# Mutating a minibinder against nucleoside 2-deoxyribosyltransferase

The target is nucleoside 2-deoxyribosyltransferase from Enterococcaceae.

Target sequence: MNEVGNITVYVGGGMLTAGEQFMREKEKKAISKLGLTPYAPQDDKEINDKQNQTEHTNNGLAERIFDKDTKAMIAADVLVFEISNNNIGTTAEVGQWAMIHRMAKLIDDETINELAKKPIFFHTTDIRDTDIPESGWRRSHSYNQYLIGSVLECNPKGIQSWDEIEQELINLRTKQ

Starting binder sequence: MEFLDRLNEIQRRQVARYLLSRIAYGKEDMDEYFAKRVGSVQSNFDGLSDEEMRAVARYLLSR

This is the structural model for those sequences.
């Protein structure tokens, strides 16, 4: 019997490197431990099944990836993204949701308004995030400013720690 | 549909999001994405037109 299995969380972020894949799995495990249902795009066997790939199964693959991930994000109750300057795909997803928030201000549409209410949280795994530079030009790490603007359009709290995001998820579970 | 009155806020949004997505993409596409959340009630809407489903979604979101 699943007492809190009715909230789904889209687990976004890079999935191309072994480290990125490890982080997505760790995030899914943490979300499951809270009693929530995680979904990560890397879990889709249809688009990630190398044993069945042919030239024909790869035809239209980009469109299928975009379509499936977009529908998964729409259906999810919560989105959680790892932010990185190095993940163009996740950056595009963040831009889509920033535009949804912008559109909710421009037009009164039931679908757009509902989607704009979806909680979206952002975190980083870059250890340089807490670096204190000697001076401004010696800064070793910073995010693209348009990406940060898109993050803030979705959530004014900006980038949070994973522990802060877990508390947000617990708070959502409790309001149920 | 009396079950609509028993839904909490999260469930009302889940069902409304399902109905709006089902109108936009079709039942066959969207059922799998919502199965764990609203799977037990998906068939309750099979007799409704798009306009009726939209009215139900509006009802749920206004509460």
């Amino acid at each position: 019997m699943n007492e809190v299995g009715n909230i789904t969380v889209y687990v976004g972020g890079g999935m191309l490197t072994a480290g990125e894949q490890f982080m997505r799995e760790k995030e899914k495990k943490a979300i499951s431990k809270l009693g929530l249902t995680p979904y990560a795009p890397q879990d889709d066997k249809e688009i990630n099944d190398k044993q069945n790939q042919t030239e024909h199964t790869n035809n239209g693959l980009a469109e299928r990836i975009f379509d499936k991930d977009t529908k998964a994000m729409i259906a999810a109750d919560v989105l959680v993204f790892e932010i990185s300057n190095n993940n163009i795909g996740t950056t595009a997803e963040v831009g889509q949701w920033a535009m949804i928030h912008r559109m909710a201000k421009l037009i009164d549409d039931e679908t757009i308004n509902e989607l704009a209410k979806k909680p979206i949280f952002f975190h980083t795994t870059d250890i340089r995030d807490t670096d204190i530079p000697e001076s401004g030009w010696r800064r070793s790490h910073s995010y693209n400013q348009y990406l940060i603007g898109s993050v803030l359009e979705c959530n004014p709290k900006g980038i949070q720690s994973w522990d802060e995001i877990e508390q947000e998820l617990i708070n959502l579970r409790t309001k149920q | 549909m009396e079950f609509l009155d028993r839904l909490n806020e999260i469930q009302r949004r889940q069902v409304a999001r399902y109905l709006l997505s089902r109108i936009a993409y079709g039942k066959e596409d969207m059922d799998e994405y919502f199965a764990k959340r609203v799977g037990s009630v998906q068939s309750n809407f099979d007799g409704l037109s798009d306009e009726e489903m939209r009215a139900v979604a509006r009802y749920l979101l206004s509460r």

Every structure and binding outcome here is a prediction from a modeled interface, not a measurement.

## 1. R17K/F34H

After R17K/F34H, the predicted affinity is far lower than that of the starting binder, which remains the parent sequence (the best design so far). Binder R17 hydrogen-bonds to the backbone of target A75 and A76 and forms salt bridges with target D77 and E114, while binder F34 rests against A75. The variant cannot be placed reliably on the target. Lysine keeps the charge but probably cannot span the same partners as arginine's broad guanidinium group, though the more polar histidine may also contribute.

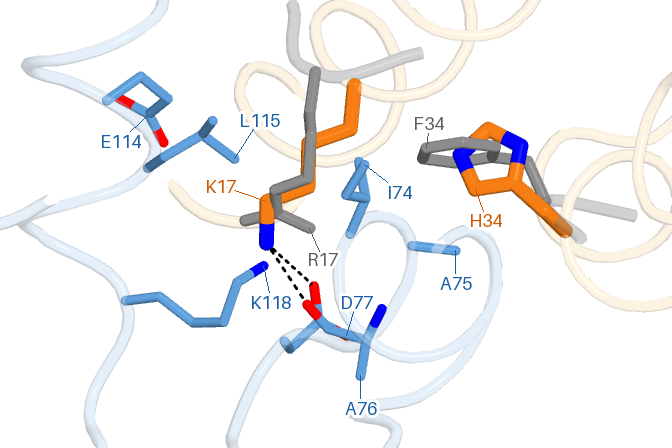
R17K/F34H, with old side chains in gray, new ones in orange, and target residues including A75, D77 and E114 in blue. Only one of the repeated predictions is pictured each time, with dashes for its possible hydrogen bonds; some don't hold up in repeat predictions, and the text doesn't count them.

## 2. Q11R/D29L

What Q11R/D29L does to predicted binding, relative to the parent sequence, is reduce it sharply. Binder Q11 has no consistent partner, but binder D29 forms a salt bridge with target K71, which leucine cannot do. Losing that pairing is a plausible cause, but the variant has no dependable bound structure, and the new arginine could also be responsible.

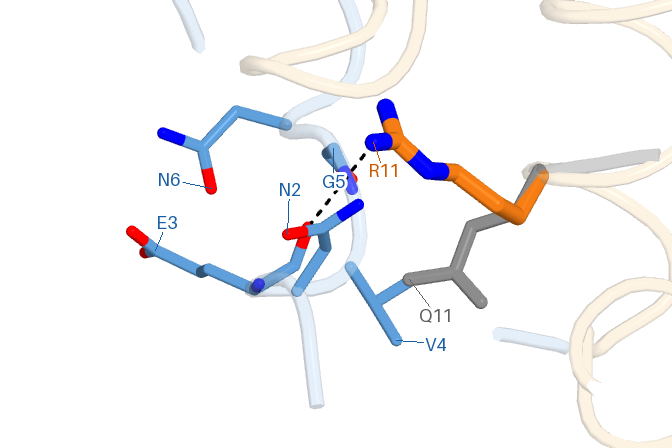
Q11R beside the target stretch from N2 to N6.

## 3. R17L/Y25R

The R17L/Y25R variant shows much poorer predicted binding. Leucine can make none of binder R17's polar contacts. Binder Y25 lies against target K71, so an arginine there would bring positive charges together. Either mutation could explain why no clear binding mode emerges.

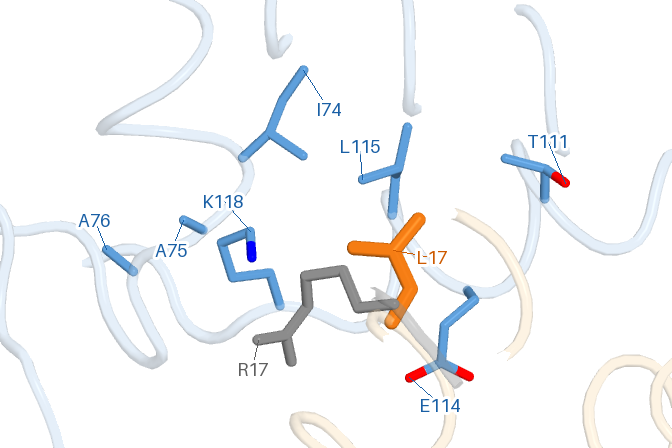
R17L with target I74, A75, A76 and E114.

## 4. V38L

After V38L, the computed affinity is about the same. Binder V38, in helix 3, has no lasting contact with the target, and the longer leucine only grazes target V4. So slight a touch apparently adds little, and the mutation is not kept here.

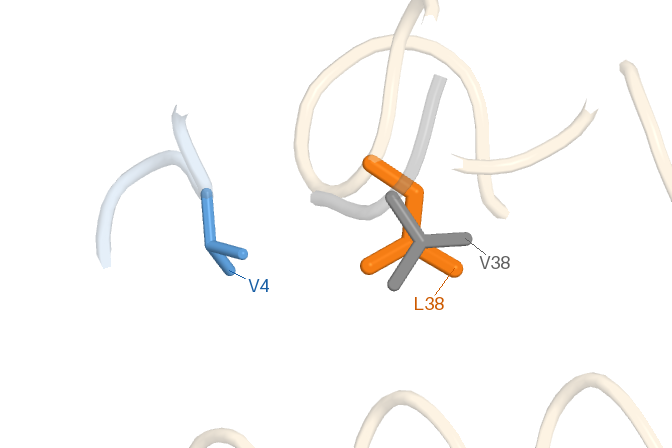
V38L next to target V4.

## 5. R13F/F34L

The effect of R13F/F34L on modeled binding is to weaken it greatly. Binder R13 engages target E114 through both a salt bridge and a hydrogen bond to its backbone, and also leans on target K117. Phenylalanine offers neither charge nor a side-chain donor, while F34L removes the ring covering target A75. The variant's placement is uncertain, and the two effects cannot be separated.

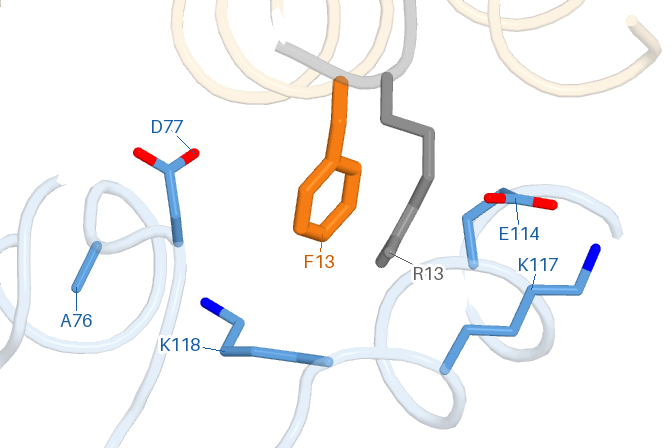
R13F near target E114, K117 and K118.

## 6. R13Y

The R13Y variant shows far poorer predicted binding. Changing binder R13 alone is enough to leave the model without a convincing complex. Tyrosine can donate a hydrogen bond, but it is neutral and rigid, which suggests that target E114 needs arginine's charge, its flexible reach, or both.

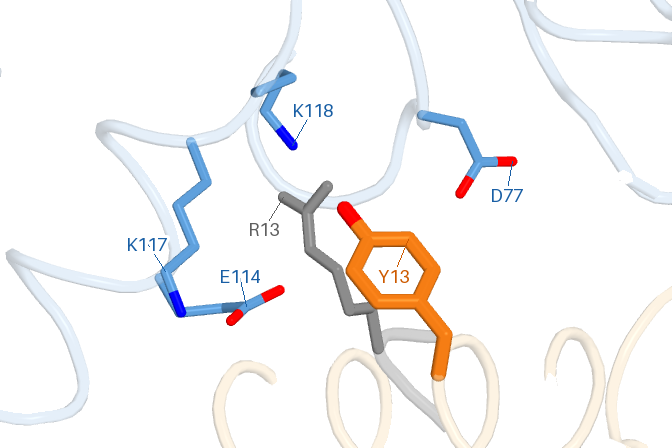
R13Y with target D77, E114, K117 and K118.

## 7. S21N

After S21N, the predicted affinity is lower. Serine and asparagine both just brush target I74, and the differences appear elsewhere: binder L20, M30 and Y33 lose their packing against target T111, K71 and A72, respectively. The larger side chain may disturb how the binder's helices sit. The parent sequence is still the starting one.

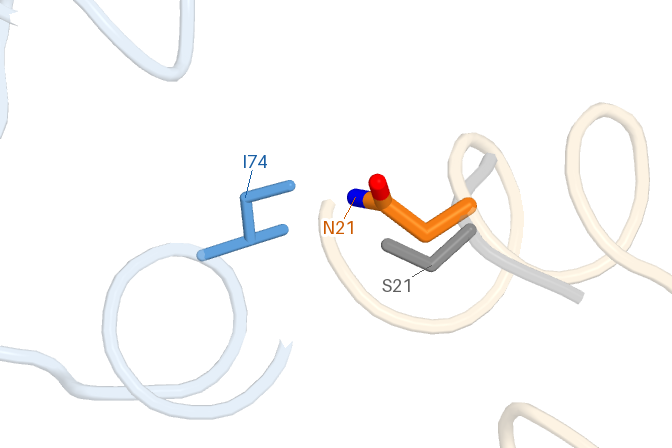
S21N beside target I74.

## 8. K36P/V38L

What K36P/V38L does to predicted binding is improve it. Binder K36 only skims target T37, and proline gives up that contact, while binder L38 again grazes target V4. Since V38L alone is neutral on the same parent, the gain appears to need the proline, by itself or together with leucine. The contacts at these positions do not explain it, though proline may reshape helix 3. Both mutations enter the parent sequence.

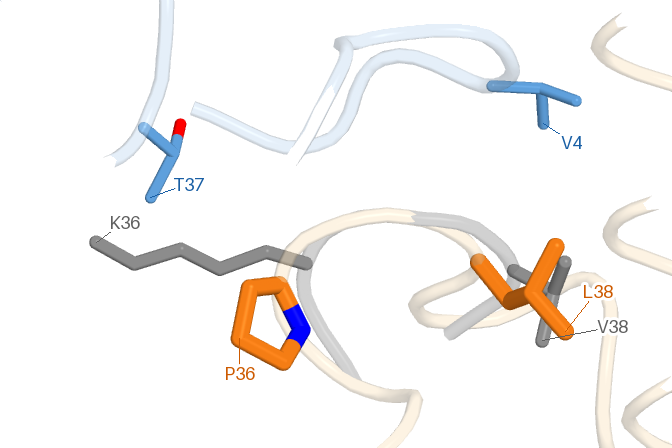
K36P/V38L with target V4 and T37.

## 9. F3W/R37K

The F3W/R37K variant shows better predicted binding. Binder position 3 has no regular target contact with either side chain. At binder position 37, lysine preserves arginine's hydrogen bonds to target T8 and the A75 backbone. It loses the packing against A75 and the salt bridge to target D77, but now lies against target N6 and D77 and makes a main-chain hydrogen bond with target V4.

A better fit to the target's N-terminal loop is a reasonable reading, although neither mutation is tested alone. Both are carried forward.

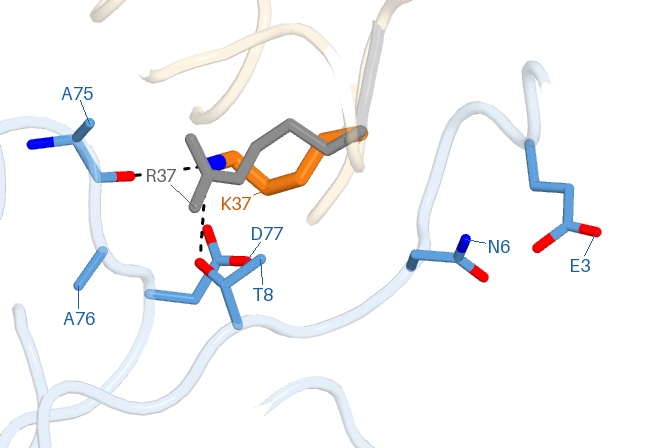
R37K among target N6, T8, A75 and D77.

## 10. E9D/R17Y

After E9D/R17Y, the expected affinity is far lower. Binder E9 has no stable target partner. Binder R17, besides making its polar contacts, now nestles among target I74, A75, E114 and L115. A neutral ring seems a poor match for the carbonyls and carboxylates there. R17Y is therefore the likelier cause, but there is no trustworthy bound structure to inspect.

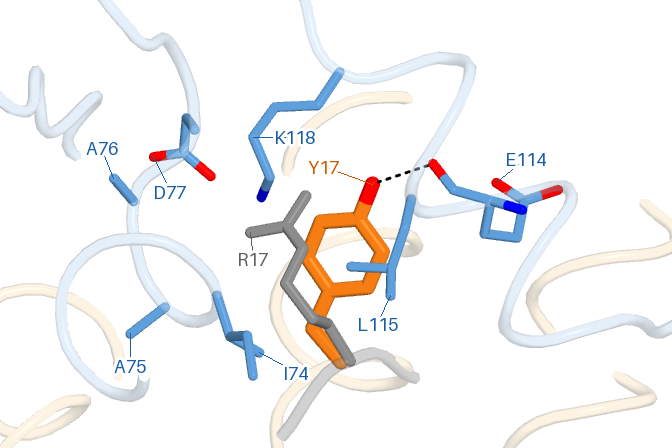
R17Y amid target A75, D77, E114 and L115.

## 11. K37Y

Relative to the parent sequence, K37Y cuts predicted binding sharply. Tyrosine still lies against target T8 but loses binder K37's hydrogen bonds and its other packing. Binder R17 also shifts, gaining a hydrogen bond to the target I74 backbone while losing the one to A76 and its packing against A75. Binder P36 loses its main-chain bond to target N6. This site seems to suit a slender, positive donor much better than a bulky ring.

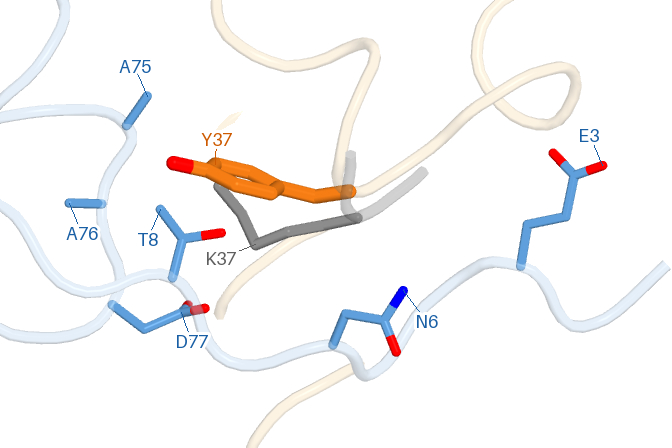
K37Y with target N6, T8, A75 and D77.

## 12. I10V/R54E

The I10V/R54E variant shows much poorer modeled binding. Binder position 10 still meets target Q176, while position 54 loses its glancing contact with target E110. Elsewhere, binder Q14 loses a hydrogen bond to the target G5 backbone, and binder R17 and L20 slip off target L115 and E110, respectively. The new glutamate may be repelled by E110, or the smaller valine may support helix 2 less well; this pair cannot say which.

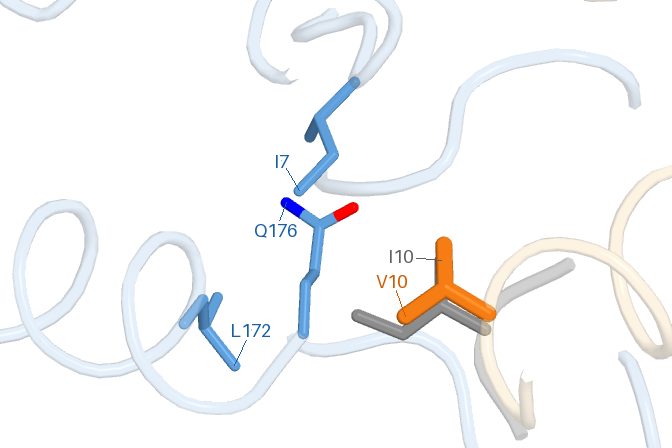
I10V near target I7, L172 and Q176.

## 13. S21N

After S21N on the updated parent sequence, the predicted affinity is far lower. Asparagine now presses against target I74, which serine only brushes. Binder Y25 also reaches I74, and binder W3 meets target M1. However, binder R17 loses its packing with I74, and binder R13 loses its hydrogen bond to the target E114 backbone. R13 also stops packing against target K117 and sits near its positive charge. The added contacts seem to come at the expense of more valuable ones.

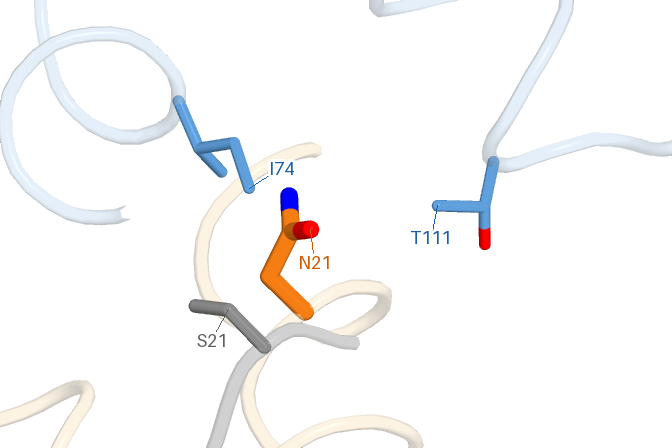
S21N with target I74 and T111.

## 14. L20Y/S40M

What L20Y/S40M does to computed binding is essentially nothing. Binder L20 sits against target E110 and T111. Tyrosine keeps T111, exchanges E110 for target E114 and L115, and hydrogen-bonds to E114. Meanwhile, binder R17 loses its packing with L115 and gains a hydrogen bond to the target I74 backbone. Binder position 40 stays out of the interface. Gains and losses may simply cancel, and neither mutation is kept.

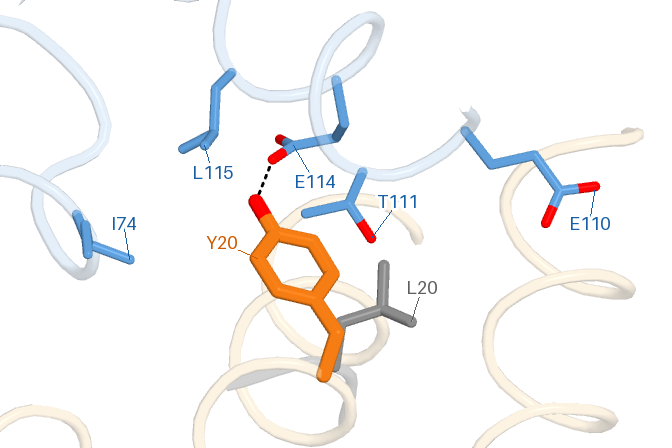
L20Y beside target E110, T111, E114 and L115.

## 15. S43K

The S43K variant shows essentially unchanged predicted binding. Neither side chain at this position in binder helix 4 engages the target. Binder D29 comes near the similarly charged target D67, apparently at little cost. The parent sequence keeps serine.

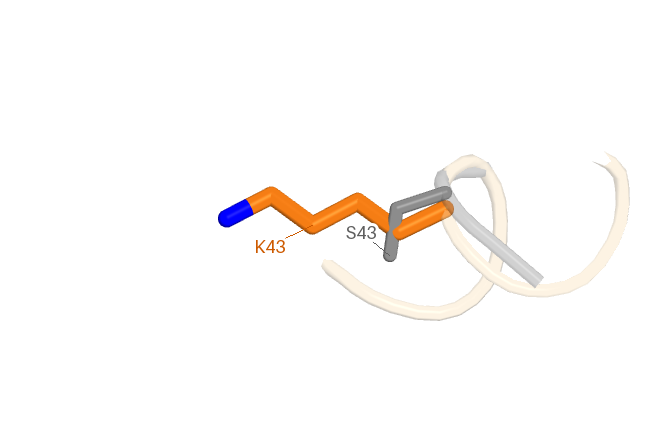
S43K, with no target residue close enough to draw.

## 16. R17Q/E32N

After R17Q/E32N, the modeled affinity is far lower. Glutamine makes only faint contact where binder R17 has hydrogen bonds, salt bridges and close packing. Binder position 32 has no target partner before or after. Binder R13 and L20 also come away from target K117 and T111, respectively, and binder D29 nears target D67.

New contacts from binder Y25 to target I74 and from binder K37 to target D77 do not make up the difference. Although R17Q is not isolated, the contacts suggest that a neutral amide cannot replace this arginine.

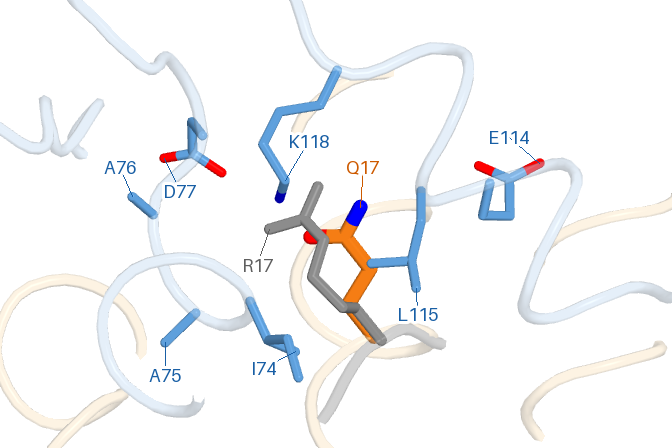
R17Q with target A75, A76, D77 and E114.

## 17. Q14I

The effect of Q14I on predicted binding is to improve it. Binder Q14 hydrogen-bonds to target D77 and the backbone of target G5 and N6. Isoleucine gives those up and packs against target V4 and D77. Binder K37 gains a salt bridge with D77, binder I10 reaches target K175, and binder Y25 reaches target I74. In exchange, binder P36 loses its main-chain bond to N6, and binder V41 leaves V4.

Hydrogen bonds must repay the cost of stripping water from their partners, so nonpolar contact with V4 may be the better bargain, and it may free D77 to pair with lysine. Q14I joins the parent sequence.

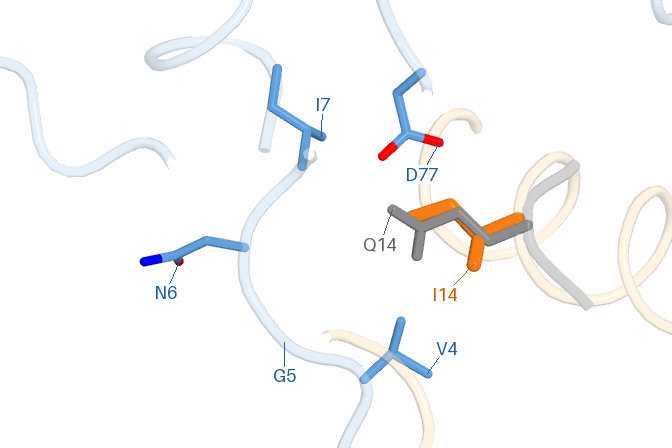
Q14I beside target V4, G5, N6 and D77.

## 18. D5N

The D5N variant shows about the same predicted binding. Position 5, in binder helix 1, has no persistent target contact as either aspartate or asparagine, which probably explains why removing its charge matters so little. The mutation is not retained.

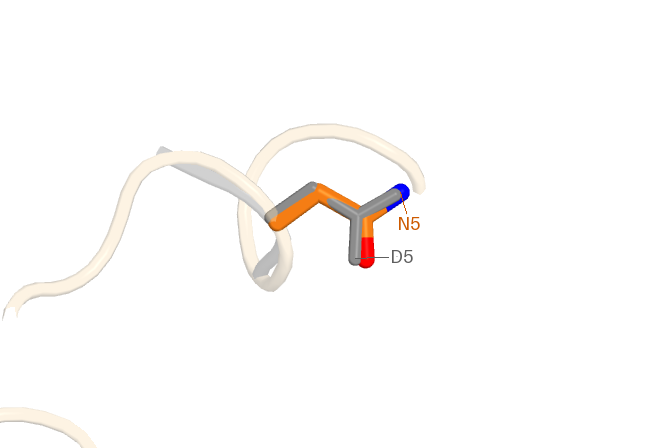
D5N, with no target residue near enough to show.

## The best design and what the target wants

The best design carries F3W/Q14I/K36P/R37K/V38L and is predicted to bind far better than the starting binder.

Final sequence: MEWLDRLNEIQRRIVARYLLSRIAYGKEDMDEYFAPKLGSVQSNFDGLSDEEMRAVARYLLSR

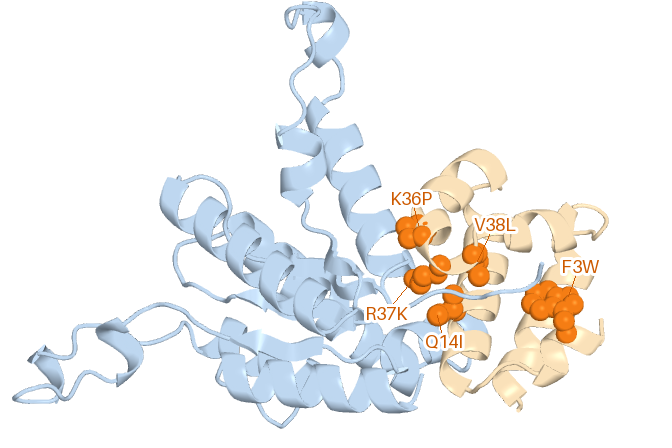
The whole final complex, with the target in pale blue, the binder in pale orange, and side chains that differ from the start as orange spheres.

Above all, the predictions favor arginines at binder positions 13 and 17, where positive charge and hydrogen-bond donors meet target E114, D77 and nearby backbone carbonyls. A single mutation supports this at position 13. At position 17, variants with lysine, leucine, tyrosine or glutamine all fare far worse, though each carries a second mutation.

At binder position 37, they favor a flexible, positive side chain that reaches target T8, D77 and the A75 backbone. Lysine fits, whereas tyrosine is very costly. At binder position 14, isoleucine against target V4 is preferred to a hydrogen-bonding glutamine. Binder P36 helps in the presence of L38, while any separate contribution from W3 is unknown.

Around this center, the modeled binder covers the target helix from K71 to A75 with Y25, M30, Y33 and F34, and meets the target's C-terminus with I10. Binder D29 pairs with target K71, and binder R54 and R58 pair with target E110. These nonpolar contacts and complementary charges look worth keeping, although none is tested individually.

The predictions argue against aromatic replacements for binder R13, R17 or K37, against enlarging binder S21 to asparagine and, less certainly, against placing an acid near target E110. Mutations at binder positions 5 and 43 change little. Overall, they favor added packing that leaves the arginines' hydrogen bonds and salt bridges intact.